# Reshaping an antibody against a HeH/LEM domain-containing protein

The surface this antibody Fv covered on its target, a HeH/LEM domain-containing protein, combined strands bearing phenylalanine and leucine, a largely polar helix, and loops offering both greasy side chains and hydrogen-bond partners. Every structure here was predicted, and every effect came from a computed assessment of the interface, not a measurement.

Target: MAYRVKARFFDLLDNSFLYEVGDSFPRKGYEPSKERLESLLSSNNTEHKPFIEVSGNGNSLDGLKVDELKAKAAELGIELPSNAKKAEIIELLQAHI

Starting antibody: VH: QVQLQESGPGLVKPSETLSLTCTVSGFSLSDDTVHWVRQAPGKGLEWLGVISDRGYTHYNTPFTSRLTISVDTSKNQFSLKLSSVTAADTAVYYCARFDVKKSDHWGQGTLVTVSS VL: EIVLTQSPDFQSVTPKEKVTITCRASQSVGKYLHWYQQKPDQSPKLLIKHTSTLASGIPSRFSGSGSGTDFTLTINSLEAEDAATYYCQQLELPPTTFGQGTKLEIK

H: and L: mark the antibody's heavy and light chains, and residues without a prefix belong to the target. Numbering is sequential along each chain. Each step was made on the baseline, the best design up to that point, and compared with it.

## Step 1: H:T33A

In CDR-H1, H:T33 rested against F10 and S16 and hydrogen-bonded to the backbone of N15 and S16. With alanine there, the design was predicted to bind better and became the baseline.

The alanine only grazed F10 and S16, and H:H35 stopped packing against S16. These losses did not explain the gain, though threonine may have been a tight fit.

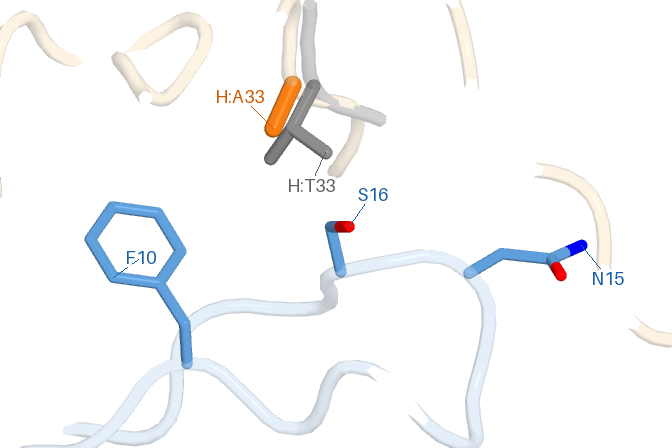
H:T33A beside F10, N15 and S16, with the old side chain gray, the new one orange and target residues blue. Each close-up shows one of several predicted models, with close polar atoms joined by dashes; a bond that most other predictions lack is treated as absent in the text.

## Step 2: H:Y56N

The ring of H:Y56 in CDR-H2 lay against R8, F10 and L18. Asparagine left predicted binding about the same, so tyrosine stayed.

The smaller residue touched only L18, while L:E92 gained contacts with T46. Either the ring contributed little or those gains offset its loss.

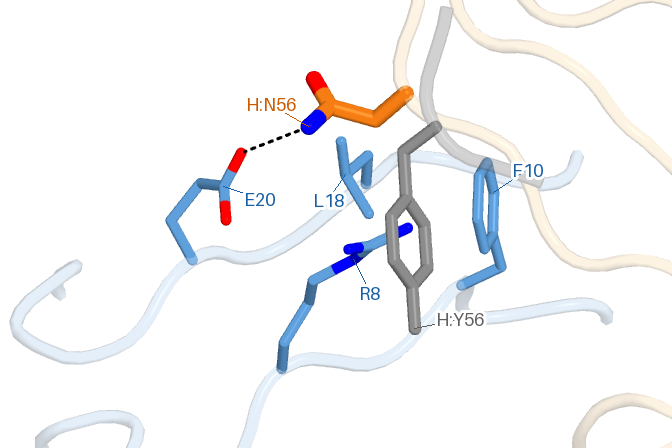
H:Y56N with R8, F10, L18 and E20.

## Step 3: H:V100A

H:V100 in CDR-H3 touched L13 and bonded to N15 through its backbone. The alanine variant was predicted to bind about as well and was not kept.

The backbone bond survived, but the L13 contact and a bond from H:D99 to N15 disappeared, while H:A33 settled against F10. Valine's bulk seemed dispensable.

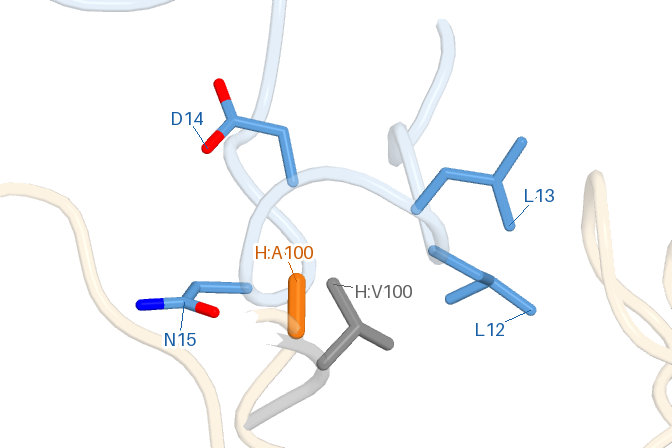
H:V100A near L12, L13, D14 and N15.

## Step 4: H:V50Y, H:R54Y and L:Q27H

H:V50 sat against F10, H:R54 bonded to the L18 backbone and formed a salt bridge with E20, and L:Q27 brushed H48. Together, the substitutions made predicted binding far worse and were discarded.

The antibody could no longer be placed reliably, leaving no contacts to interpret. Crowding at F10 or loss of arginine's polar bonds was plausible, but neither was isolated.

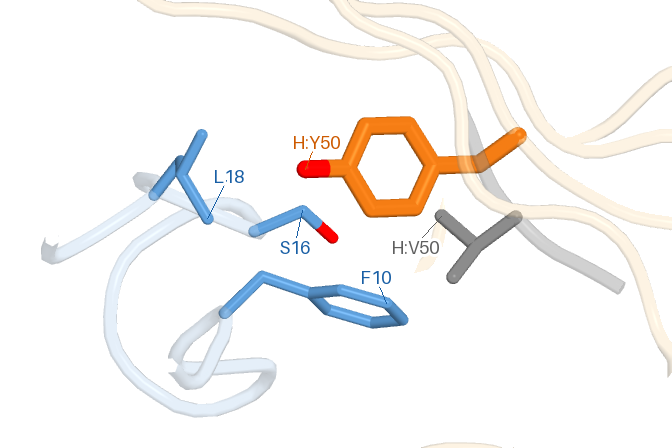
H:V50Y with F10, S16 and L18.

## Step 5: H:V100G, L:G30Y and L:Y32F

H:V100 still contacted L13 and N15. In CDR-L1, L:G30 had no lasting contact, while L:Y32 touched L13 and bonded to the R36 backbone. This combination was predicted to bind better, and all three substitutions entered the baseline.

L:Y30 lay across E35, E38 and S39 on the helix and hydrogen-bonded to N44, including its backbone. L:F32 met L13, E35 and R36, and H:G100 kept the backbone bond to N15, although H:D99 lost its bond there. L:E92 traded its L12 bond and R36 packing for packing against N45 and T46. Tyrosine suits such a polar surface, covering side-chain carbons while offering a hydroxyl, but its share of the gain could not be separated.

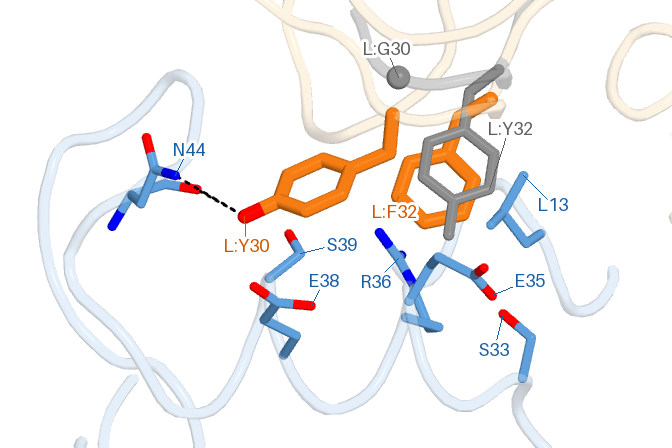
L:G30Y and L:Y32F among L13, E35, R36, E38, S39 and N44.

## Step 6: H:F98W

H:F98 in CDR-H3 only skimmed N15 and S16. Tryptophan made no clear difference to predicted binding and was not adopted. The larger ring remained just as peripheral, apparently adding no useful surface.

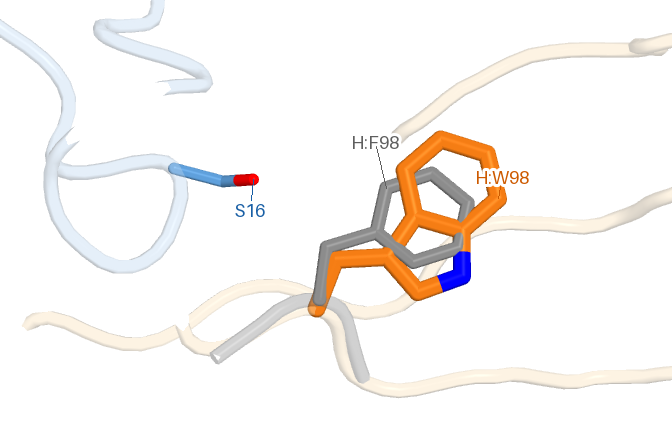
H:F98W near S16.

## Step 7: H:D31S

H:D31 in CDR-H1 leaned on F17. Predicted binding held level with serine, and the baseline stood. Serine made no persistent contact, suggesting that this touch on F17 mattered little.

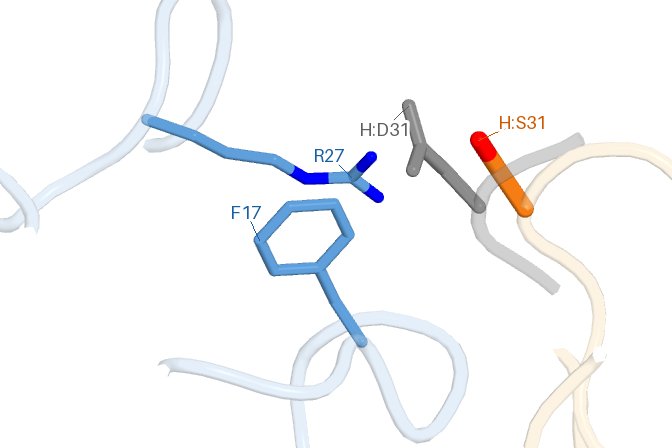
H:D31S with F17 and R27.

## Step 8: L:P94E

In CDR-L3, L:P94 nestled against F10 and L12. The glutamate variant was predicted to bind far worse and was dropped.

Glutamate still touched F10 and bonded to its backbone, but lost L12. CDR-H3 contacts also rearranged, with H:K101 gaining a salt bridge to D14. The new bonds probably could not repay the cost of putting a charge on a hydrophobic patch and removing proline's rigidity.

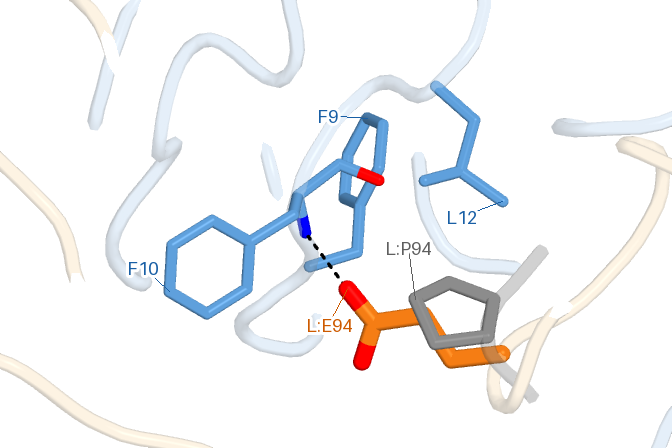
L:P94E beside F9, F10 and L12.

## Step 9: H:H35Q

H:H35 in CDR-H1 hydrogen-bonded to S16. With glutamine, the antibody was predicted to bind worse, so histidine remained.

Glutamine preserved that bond, and H:A33 and L:T96 gained packing, but L:P94 lost F10. The rigid histidine ring may have organized this region in a way that a flexible amide could not.

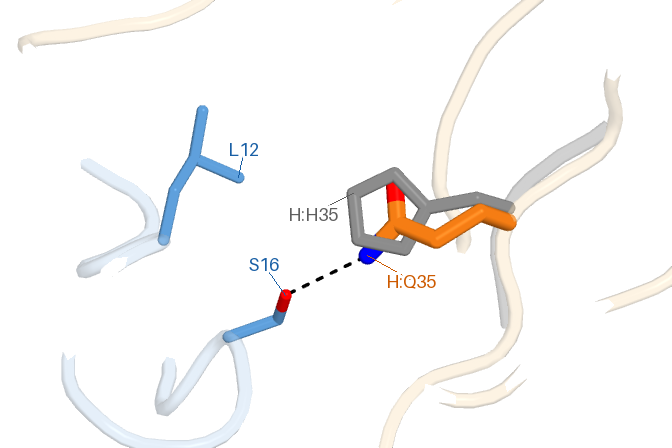
H:H35Q with L12 and S16.

## Step 10: L:F32L, L:L91N and L:P94S

L:F32 touched L13, E35 and R36, L:L91 met L12, and L:P94 contacted F10 and L12. Replacing all three gave far worse predicted binding, and the baseline was retained.

No dependable arrangement of the complex emerged. Reducing the hydrophobic cover over L12 and L13 was a likely cause, though no single substitution could be blamed.

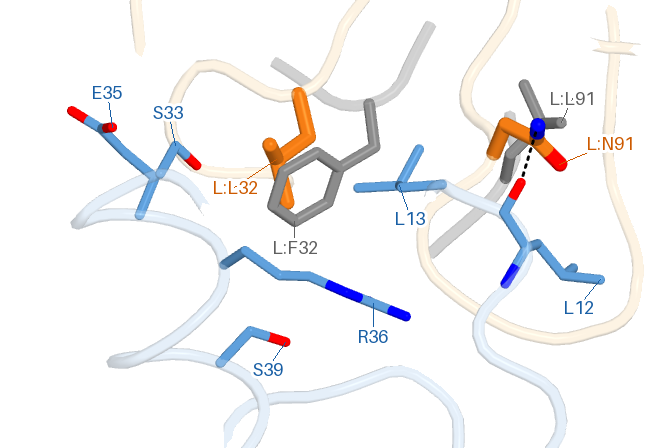
L:F32L and L:L91N near L12, L13, E35 and R36.

## Step 11: H:A33G, H:S52A and L:L93N

H:A33 touched F10, H:S52 lay against F10 and L18, and L:L93 sat among F9, N45, E47 and F51. The resulting design was predicted to bind far worse and was set aside.

H:G33 exchanged F10 for a backbone bond to N15, which H:G100 lost, and H:A52 kept only F10. L:N93 bonded to T46 and retained F51 but lost its other neighbors. A polar amide probably suited this partly aromatic niche poorly, although the heavy-chain changes may also have hurt.

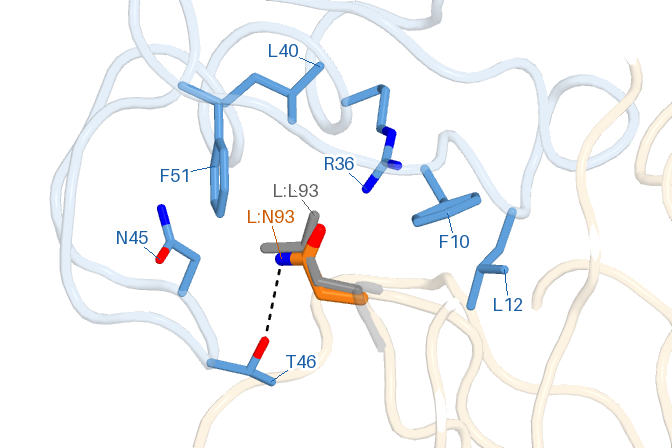
L:L93N with L40, N45, T46 and F51.

## Step 12: H:G100S, L:E92N and L:P95K

H:G100 bonded to N15, and L:P95 grazed E47. L:E92 bonded to R36 and S39 and rested against N45 and T46. Predicted binding was worse after these substitutions, and none was kept.

H:S100 added bonds to L13 and N15, L:N92 bonded to S39, N44 and T46, and L:K95 formed a salt bridge with E47. However, L:P94 left F10 and L12 for E47. Losing that hydrophobic packing may have outweighed the polar gains.

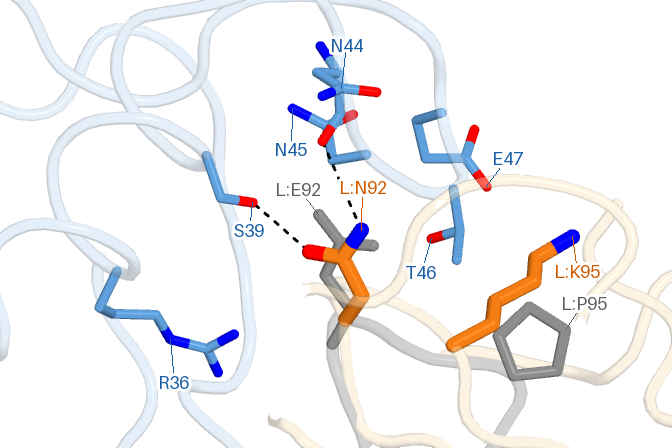
L:E92N and L:P95K beside R36, S39, N44, N45, T46 and E47.

## Step 13: H:H58V

H:H58 in CDR-H2 bordered F10. The valine version was predicted to bind much like the baseline and was not carried forward. Valine also reached F10, suggesting that simple nonpolar contact sufficed here.

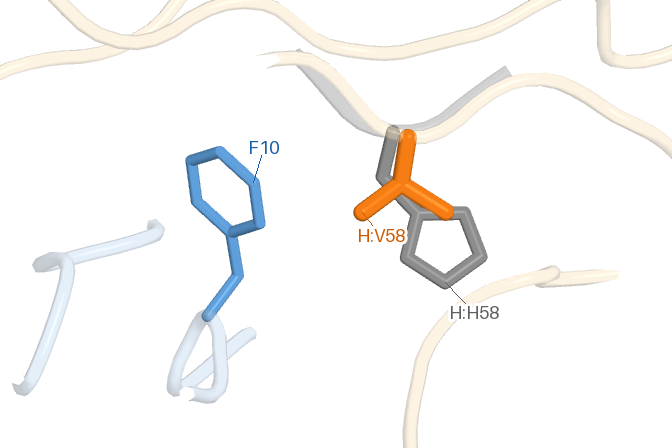
H:H58V next to F10.

## Step 14: H:S52E, L:Y30Q and L:Q90N

H:S52 contacted F10 and L18, L:Y30 spanned the helix and N44, and L:Q90 lightly touched T46. This variant was predicted to bind far worse, leaving the baseline in place.

L:Q30 kept a bond to the N44 backbone but gave up the helix, and L:N90 had no stable contact. H:E52 put a charge against F10 and L18, while H:R54 lost its L18 bond and L:P94 lost F10. Both the uncovered helix and the disturbed hydrophobic patch could have contributed.

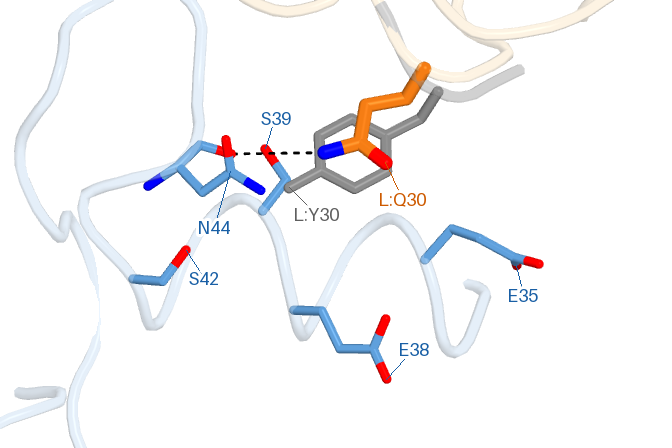
L:Y30Q with E35, E38, S39, S42 and N44.

## Step 15: H:R54L

H:R54 in CDR-H2 hydrogen-bonded to the L18 backbone. Leucine made predicted binding far worse and was rejected.

It settled against F17 and the antibody shifted, separating H:D31 from F17, H:H35 from S16 and H:V50 from F10. Leucine's side chain cannot donate a hydrogen bond, so the substitution probably removed an anchor that aligned the heavy chain.

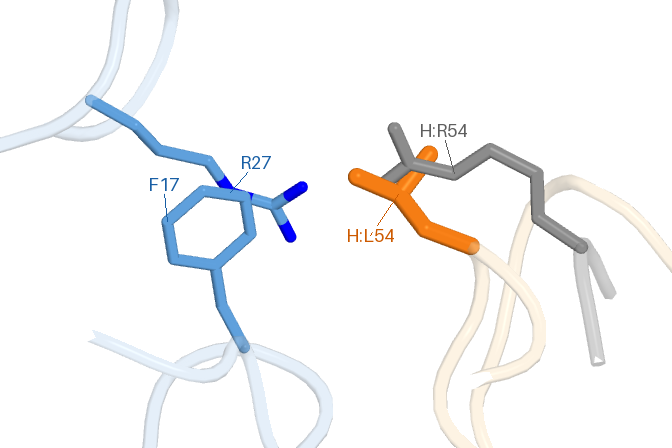
H:R54L near F17 and R27, with the old binder laid onto the new pose.

## The design with H:T33A, H:V100G, L:G30Y and L:Y32F

The best design was the baseline reached in step 5. It was predicted to bind far better than the starting antibody, with moderate confidence in the modelled interface.

Final antibody: VH: QVQLQESGPGLVKPSETLSLTCTVSGFSLSDDAVHWVRQAPGKGLEWLGVISDRGYTHYNTPFTSRLTISVDTSKNQFSLKLSSVTAADTAVYYCARFDGKKSDHWGQGTLVTVSS VL: EIVLTQSPDFQSVTPKEKVTITCRASQSVYKFLHWYQQKPDQSPKLLIKHTSTLASGIPSRFSGSGSGTDFTLTINSLEAEDAATYYCQQLELPPTTFGQGTKLEIK

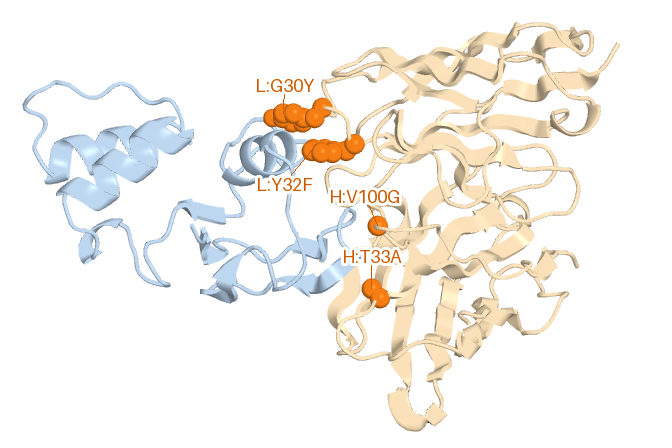
The whole final complex, with the target pale blue, the binder pale orange and side chains that differ from the start as orange spheres.

## What this target wants from a binder

The predictions favored uncharged packing around F10, L12 and L18, with a small alanine at H:33 and proline at L:94. Leucines at L:91 and L:93, tyrosine at L:30 and phenylalanine at L:32 extended the cover over the loops and helix, though their support came from combined substitutions. The preferred polar anchors were H:R54 on the L18 backbone and H:H35 on S16, while glycine sufficed at H:100 for a backbone bond to N15.

H:31, H:56, H:58 and H:98 tolerated the replacements tried without predicted benefit. The predictions argued against placing charge beside F10, making the CDR-L3 leucines polar, replacing the arginine anchor with a hydrophobic residue, or gaining hydrogen bonds and salt bridges at the expense of packing on F10 and L12.